The binder covers a long, extended stretch at the N-terminus of its target, an LTD domain-containing protein from a gastropod, and reaches a little of the C-terminal tail. This surface is mostly β-strand, with backbone groups available for pairing and a mix of small, polar and charged side chains.

The target's sequence is: MMRGEVSAKTTYQRTANGPVSISEANPEGKFILLENNATGGVRKDMNLDGWKLRRVCDNNTKRPYEYIFRNYILKPNKSVKIFARSLASQAGPNDLVYRDADTWGTGAEVATTLLNEKGEEKASHIQKTNYSQ

The starting design, a 94-residue minibinder, is: DEDEDEDEDENTYTYNTTQVRIRGRRRGRGRGRREFELIVDLYPKKLIIELNGEKITLPLSKKQRKINRKIRKSYDSMDELSESLLELIETFLQ

Predicted structure:
Amino acid sequence: MMRGEVSAKTTYQRTANGPVSISEANPEGKFILLENNATGGVRKDMNLDGWKLRRVCDNNTKRPYEYIFRNYILKPNKSVKIFARSLASQAGPNDLVYRDADTWGTGAEVATTLLNEKGEEKASHIQKTNYSQ
Amino acid sequence: DEDEDEDEDENTYTYNTTQVRIRGRRRGRGRGRREFELIVDLYPKKLIIELNGEKITLPLSKKQRKINRKIRKSYDSMDELSESLLELIETFLQ
């Protein structure tokens, strides 16, 4: 007989205006994963030049983490990880590295957003963790 | 609306997913401690289930998607989450 109790519930609210989404924002601050979701009849290269990732963690709201894409095209049905600097060795040839810090930060409430070159939010990933009891 | 979209592609959507961690114990097999961690990621049309490092994707039927949608909307109800989630994955764990 198998018995189990829920120990934590993490909710992720993801919003996207367009085919690019933040499909994962690693809760340990190791990487952020973007996907070009070419489902629903839209198959399109997404030129992210000048786009920005911004991440705010509730345990350190003094300094949002920010990364600016340069000359990067995310092809349909492809994804890219942006690794924190301490994990640069794990980055493959099609991955990117956030070189401003060894971590993307951690927290129980974490907001990661993707802004286009005009500063408009095109995707978001909001993490909230509740522990049992 | 020609001023809003450079591409004329409006593909706007919002969705919520939930990750639930379940800690439990399996029957002993003579090998010491038998604790496990089940991590379930709930997406609109699928579950990704991780048991002790192994990941399996379970696509959801139309009926299962209704149950899954209720689970994802119940952010604060741990009891309802536990009961409904275990129902969804019961046959998969066999």
């Amino acid at each position: 007989m198998m018995r189990g109790e829920v120990s934590a519930k993490t909710t992720y609210q993801r919003t996207a205006n367009g085919p690019v989404s933040i499909s994962e924002a690693n809760p340990e601050g190791k990487f952020i994963l973007l996907e070009n979701n070419a489902t629903g009849g839209v198959r399109k290269d997404m030129n992210l030049d000048g786009w920005k990732l911004r991440r705010v963690c509730d345990n350190n709201t003094k300094r949002p983490y920010e990364y600016i894409f340069r000359n990067y095209i995310l092809k349909p049905n492809k994804s890219v990880k942006i690794f924190a600097r301490s994990l640069a060795s794990q980055a493959g040839p099609n991955d990117l590295v956030y070189r401003d810090a060894d971590t993307w930060g951690t927290g129980a409430e974490v907001a990661t957003t993707l802004l286009n070159e005009k500063g408009e939010e095109k995707a978001s990933h909001i993490q909230k963790t509740n522990y049992s009891q | 609306d020609e001023d809003e979209d450079e591409d004329e592609d409006e593909n706007t959507y919002t969705y919520n997913t939930t990750q639930v961690r379940i800690r439990g114990r399996r029957r002993g097999r003579g090998r010491g401690r038998r604790e496990f961690e089940l991590i379930v990621d709930l997406y609109p049309k699928k579950l990704i289930i991780e048991l002790n490092g192994e990941k399996i994707t379970l696509p959801l039927s139309k009926k299962q998607r209704k149950i899954n949608r209720k689970i994802r909307k119940s952010y604060d109800s741990m009891d309802e989450l536990s009961e409904s989630l275990l129902e969804l994955i019961e046959t998969f764990l066999q």

Its first strand pairs with the target from Arg3 to Gly18, while its second strand and second helix add side-chain contacts. All structures and binding changes here come from a computer model, not from measurement. Each mutant is made from the incumbent, the best design so far, and compared with it.

## R21K and F36I

The binder's Arg21, in the first strand, pairs its backbone with target Ser7 and Ala8. Its Phe36, in the second strand, rests on target Met2. Is the R21K, F36I mutant predicted to bind more strongly?

No, it appears to bind more weakly. The model cannot place it reliably, so there are no new contacts to read. Lysine keeps the charge while isoleucine gives up a broad ring, making F36I a plausible but unproven cause.

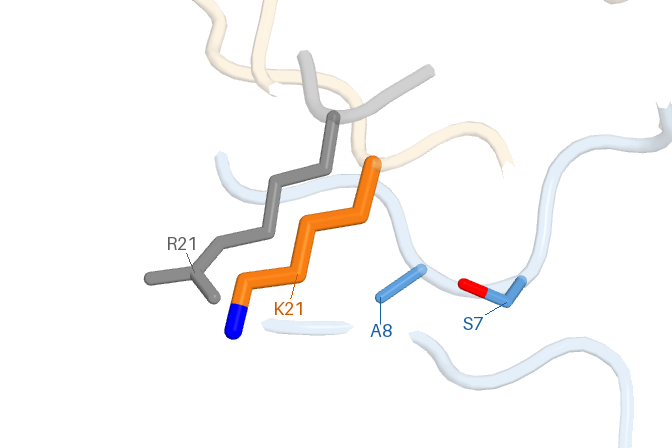
R21K is shown near target Ser7 and Ala8, with the old side chain gray, the new one orange and target residues blue. Dashes in these pictures mark polar contacts in a single prediction; the text goes by what most predictions agree on, which may be fewer bonds.

## R21M

Here the binder's Arg21, the backbone partner of target Ser7 and Ala8, changes alone. What's the likely effect of R21M?

Likely no real change in predicted binding. Met21 keeps the pairing and adds a backbone hydrogen bond to Ser7. The position seems to work through its main chain, with no need for a positive charge.

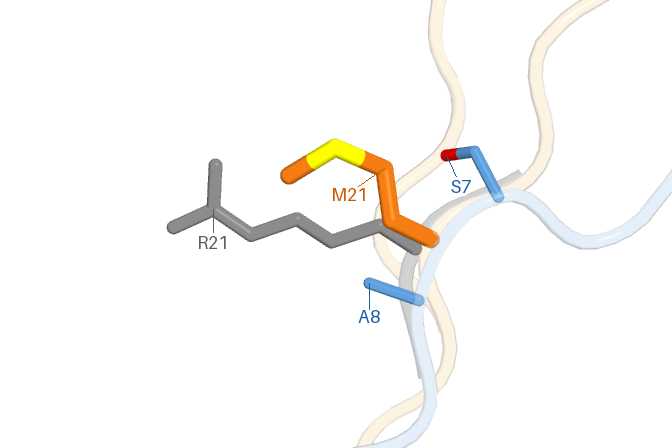
R21M is shown beside target Ser7 and Ala8.

## Y13F and S82I

Tyr13, in the binder's first strand, pairs with and leans on target Ala16. Ser82, in its second helix, only grazes target Val6. Which better describes the Y13F, S82I mutant in the model: a stronger binder than the incumbent, or a weaker one?

A weaker one, as modelled, with no dependable arrangement on the target. Y13F removes just a hydroxyl, whereas S82I puts a bulky, branched group close to the target strand. Crowding there is possible, but this mutant cannot separate the two.

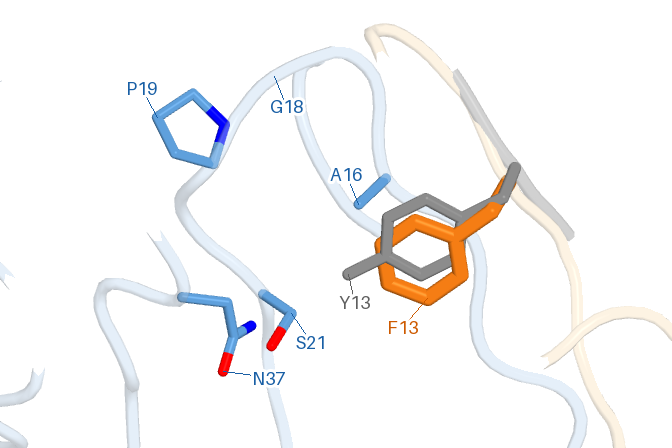
Y13F is shown with target Ala16, Gly18, Pro19, Ser21 and Asn37.

## T18D and R27Y

In the binder's first strand, Thr18 lies against target Lys9 and Arg27 brushes target Met1. Do T18D and R27Y improve the predicted fit at the interface?

No, computed binding worsens, and the complex is too uncertain to inspect. Aspartate near a lysine looks attractive, but it suits a β-strand much less than threonine does. That may be the cost, though R27Y could also contribute.

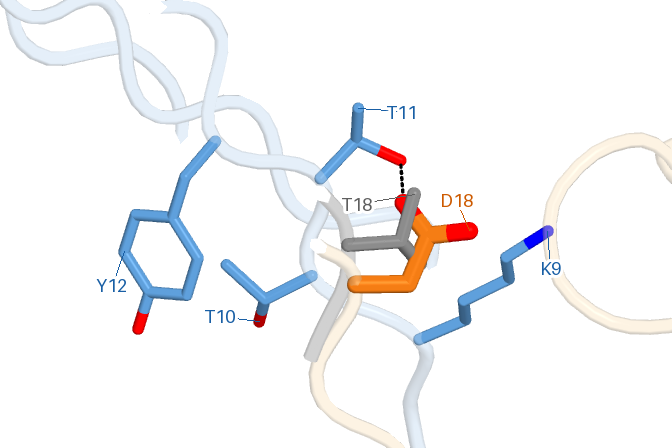
T18D is shown with target Lys9, Thr10, Thr11 and Tyr12.

## N11T and R21N

The binder's Asn11, in the loop before the first strand, touches target Gly18 and bonds to its backbone. Arg21 pairs with target Ser7 and Ala8. Is the N11T, R21N mutant predicted to bind more strongly?

No, it appears comparable. Thr11 keeps the backbone bond but loses the packing. Asn21 stays paired, adds a backbone hydrogen bond to Ser7 and touches Ala8, while binder Leu86 reaches target Met2. The preserved pairing probably matters more than these small shifts.

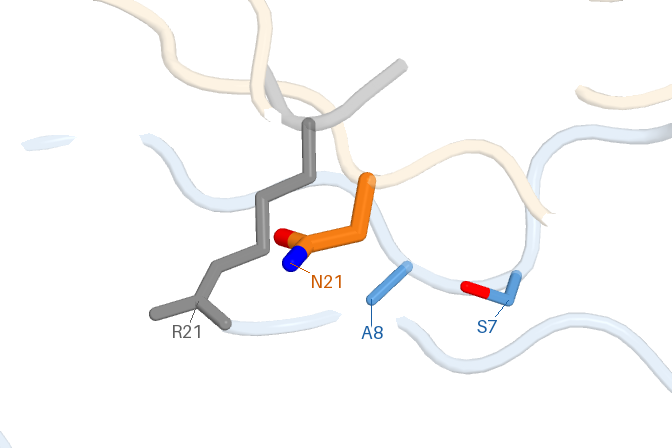
R21N is shown next to target Ser7 and Ala8.

## R21E and F36V

These mutations reverse the charge of binder Arg21, paired with target Ser7 and Ala8, and shrink binder Phe36, which covers target Met2. What's the likely effect of R21E with F36V?

Likely a loss in predicted binding, with no trustworthy structure to explain it. Both mutants lacking Phe36 fare worse, while those that change position 21 but keep Phe36 hold level. This suggests the ring matters, although Phe36 is never changed alone.

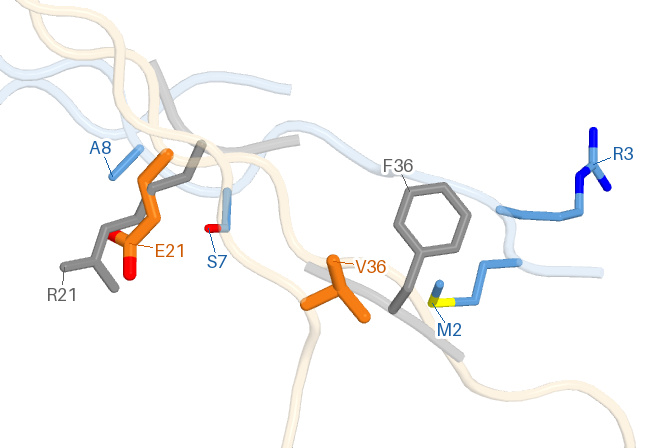
R21E and F36V are shown with target Met2, Arg3, Ser7 and Ala8.

## Y13W

The binder's Tyr13, which pairs with and touches target Ala16, now becomes tryptophan. Is the Y13W mutant better described as a stronger predicted binder than the incumbent, or a weaker one?

A stronger one in the model, and it becomes the incumbent. Trp13 keeps the Ala16 contacts and also lies against target Arg14 and Ser21, while binder Asn16 gains a hydrogen bond to target Gln13. The ring probably sits better on this patch, where arginine offers a good surface for an aromatic face.

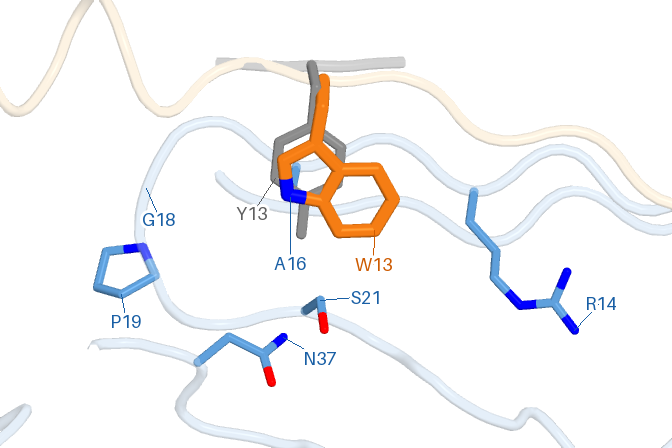
Y13W is shown among target Arg14, Ala16, Gly18, Pro19, Ser21 and Asn37.

## Y15E and Y75D

Tyr15, in the binder's first strand, pairs its backbone with target Arg14. Tyr75, in a binder loop, has no lasting contact with the target. Are Y15E and Y75D expected to improve complementarity?

Yes, predicted binding improves, and both mutations carry forward alongside Y13W. Glu15 stays paired and forms a salt bridge with Arg14, and binder Met78 packs against target Asn130 and Ser132. Asp75 makes no persistent contact either. The new charge pair is the likeliest explanation, but an indirect effect of Y75D remains possible.

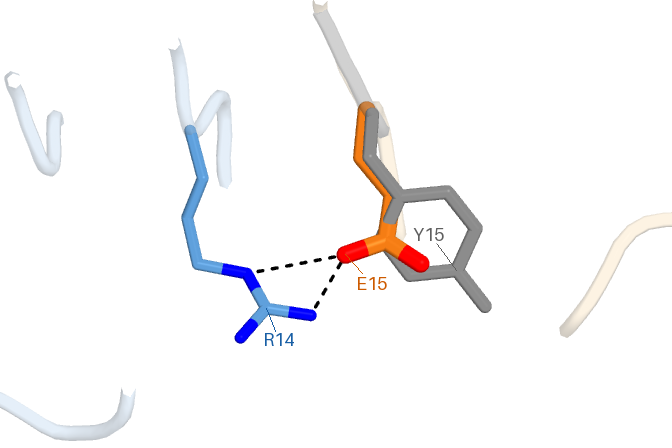
Y15E is shown facing target Arg14.

## Q19R and I22R

In the binder's first strand, Gln19 pairs with target Thr10, and Ile22 nestles against target Gly4 and Val6. Is the Q19R, I22R mutant predicted to bind more strongly?

No, it appears to bind more weakly. Arg19 stays paired, but Arg22 touches only target Glu5. Binder Arg23 and Arg25 lose their backbone bonds to target Glu5 and Arg3, and binder Phe36 leaves target Met2. A long, charged side chain in this nonpolar spot seems to loosen the end of the strand.

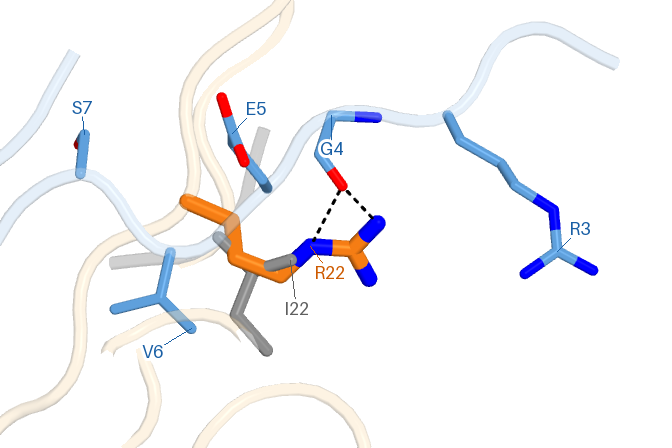
I22R is shown along the target strand from Arg3 to Ser7.

## E8P and V20G

The binder's Glu8, in the opening loop, skims target Asn17 and Lys122. Its Val20, in the first strand, sits against target Val6. What's the likely effect of E8P with V20G?

Likely a large loss in predicted binding. Pro8 holds no stable contact, and Gly20 only grazes target Ala8. Binder Met78 and Leu86 also slip off target Asn130 and Gly4. V20G is the chief suspect, since glycine removes hydrophobic packing and makes a strand more flexible, though the proline may add to the harm.

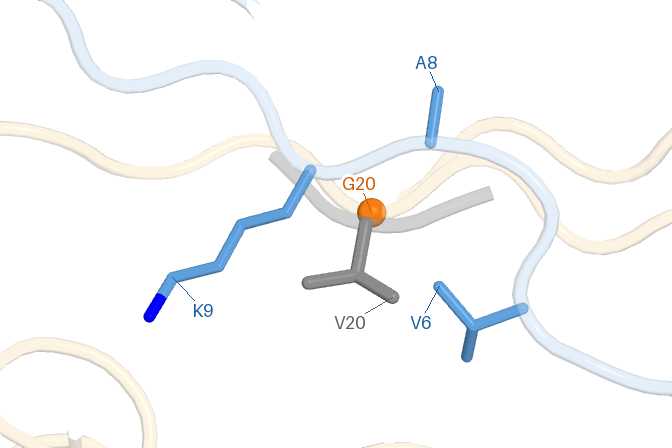
V20G is shown with target Val6, Ala8 and Lys9.

## E8A and S82Q

Binder Glu8 lies at the fringe, by target Asn17 and Lys122. In the incumbent, the helix residue Ser82 touches target Glu5 and Val6 and hydrogen-bonds to the Val6 backbone. Would the model call the E8A, S82Q mutant a stronger binder or a weaker one?

Neither; it is predicted to bind equivalently. Ala8 has no regular partner. Gln82 keeps the serine's contacts and also bonds to the backbone of target Gly4, but binder Asn11, Leu86 and Leu93 lose packing on target Gly18, Gly4 and Met2, respectively. Gains and losses may cancel. Glu8 looks dispensable, which strengthens the earlier case against V20G.

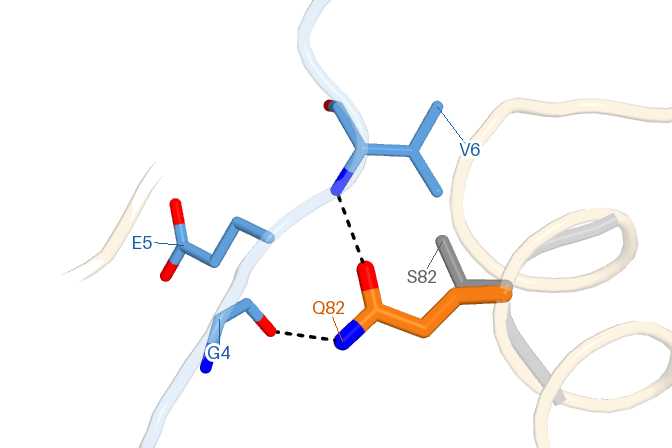
S82Q is shown with target Gly4, Glu5 and Val6.

## R23Q and L81F

Arg23, in the binder's first strand, pairs with target Glu5, and Leu81, in its second helix, leans on target Lys9. Do R23Q and L81F improve the modelled fit?

No, predicted binding is essentially unchanged. Gln23 stays paired and touches target Ser7, while Phe81 reaches target Val6 as well as Lys9. However, binder Met78 and Ser82 lose packing on target Asn130 and Glu5. The bigger ring may simply trade one helix contact for another.

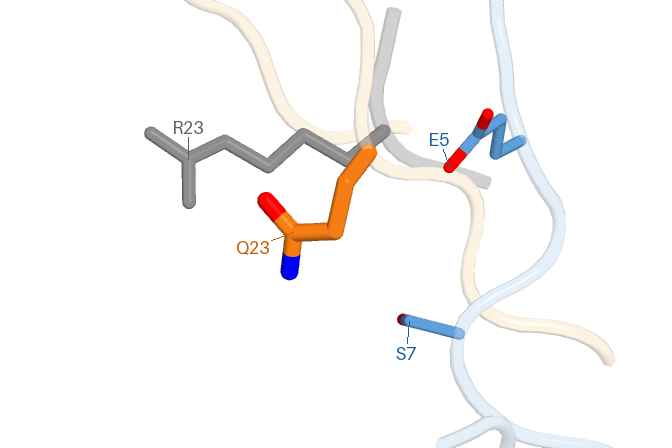
R23Q is shown beside target Glu5 and Ser7.

## W13F

The binder's Trp13 rests on target Arg14, Ala16 and Ser21 and pairs with Ala16. Is the W13F mutant predicted to bind more strongly?

No, it appears comparable, so tryptophan stays. Phe13 keeps all the same contacts. Tryptophan's size thus seems unnecessary, and what both rings share, unlike tyrosine, is the lack of a hydroxyl. This also points toward S82I as the trouble in the earlier Y13F mutant, although the background differs.

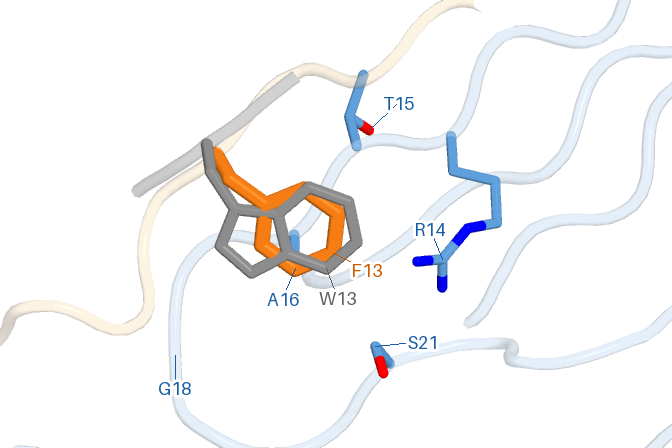
W13F is shown with target Arg14, Thr15, Ala16, Gly18 and Ser21.

## I22L and R25N

In the binder's first strand, Ile22 sits on target Gly4 and Val6, and Arg25 pairs with target Arg3. What's the likely effect of I22L with R25N?

Likely a gain in predicted binding, and both mutations join the incumbent. Leu22 touches target Glu5 as well as Gly4 and Val6, and Asn25 keeps the backbone pairing. Leucine may fill the space over the glycine better, and asparagine removes a positive charge near Arg3. Either or both could be responsible.

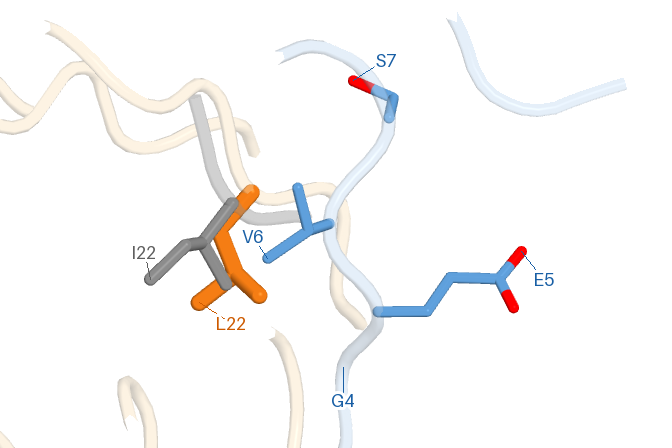
I22L is shown against target Gly4, Glu5, Val6 and Ser7.

## Q19R and L22R

The binder's Gln19 pairs with target Thr10, while its Leu22 covers target Gly4, Glu5 and Val6. Which better describes the Q19R, L22R mutant: a stronger predicted binder than the incumbent, or a weaker one?

A much weaker one, by the model's estimate. Arg19 stays paired, Arg22 spans target Arg3 to Val6, and binder Met78 reaches target Ala8. Yet binder Asn25 loses its pairing with Arg3, and binder Ser82 and Leu93 come off target Glu5 and Met2. Touching more residues apparently cannot make up for a charge in a nonpolar site.

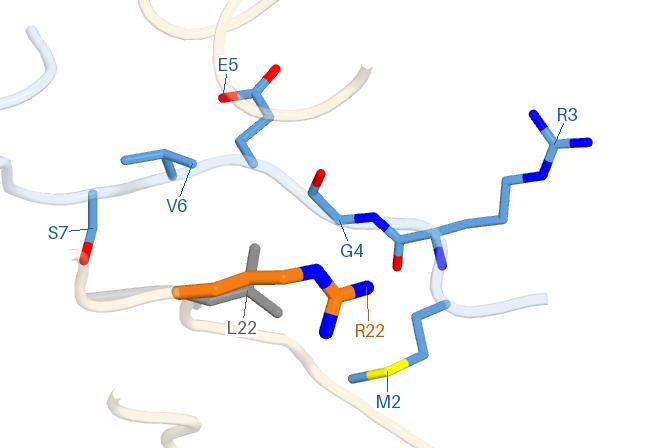
L22R is shown along the target strand from Met2 to Ser7.

## W13F and L22R

Binder Trp13 lies on target Arg14, Ala16 and Ser21, and binder Leu22 on target Gly4, Glu5 and Val6. Are W13F and L22R expected to improve complementarity?

No, predicted binding worsens sharply. Phe13 retains the tryptophan's contacts, and Arg22 keeps the leucine's while bonding to the Gly4 backbone. Binder Leu81 and Leu93, however, lose target Val6 and Met2. Because W13F alone made little difference and Gln19 is intact here, arginine at 22 is very probably the cause.

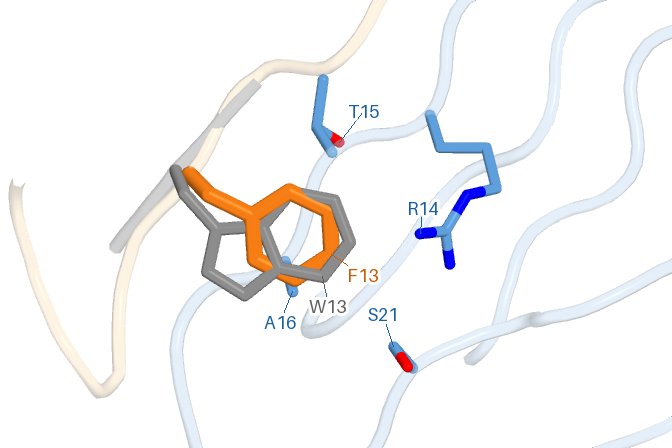
W13F is shown near target Arg14, Thr15, Ala16 and Ser21.

The best design overall carries Y13W, Y15E, I22L, R25N and Y75D. It is predicted to bind far better than the starting design, and its interface is modelled with confidence.

Its sequence is: DEDEDEDEDENTWTENTTQVRLRGNRRGRGRGRREFELIVDLYPKKLIIELNGEKITLPLSKKQRKINRKIRKSDDSMDELSESLLELIETFLQ

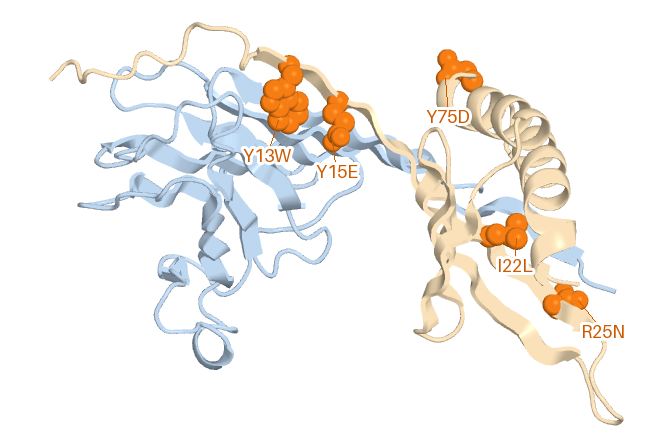
The final complex is shown with the target pale blue, the binder pale orange and the side chains that differ from the start as orange spheres.

## What the target wants

The predictions favor a long binder strand paired with the target's backbone from Arg3 to Gly18. Binder positions 21 and 23 seem to serve mainly through that pairing and accept some neutral replacements, and asparagine suits position 25.

Side chains appear to count at two patches. Around target Arg14, the model prefers tryptophan or phenylalanine at binder position 13 and, probably, glutamate at 15 for a salt bridge. From target Met2 to Val6, it favors nonpolar packing, with valine at binder position 20, leucine at 22 and probably phenylalanine at 36. The second helix supports this patch through Met78, Leu81, Leu86 and Leu93, with a polar serine or glutamine at 82 bonding to the target backbone.

The clearest thing to avoid is arginine at binder position 22, even with target Glu5 close by. Glycine at 20, aspartate at 18, isoleucine at 82 and smaller branched residues at 36 also go with weaker predicted binding, though each appears only alongside another mutation.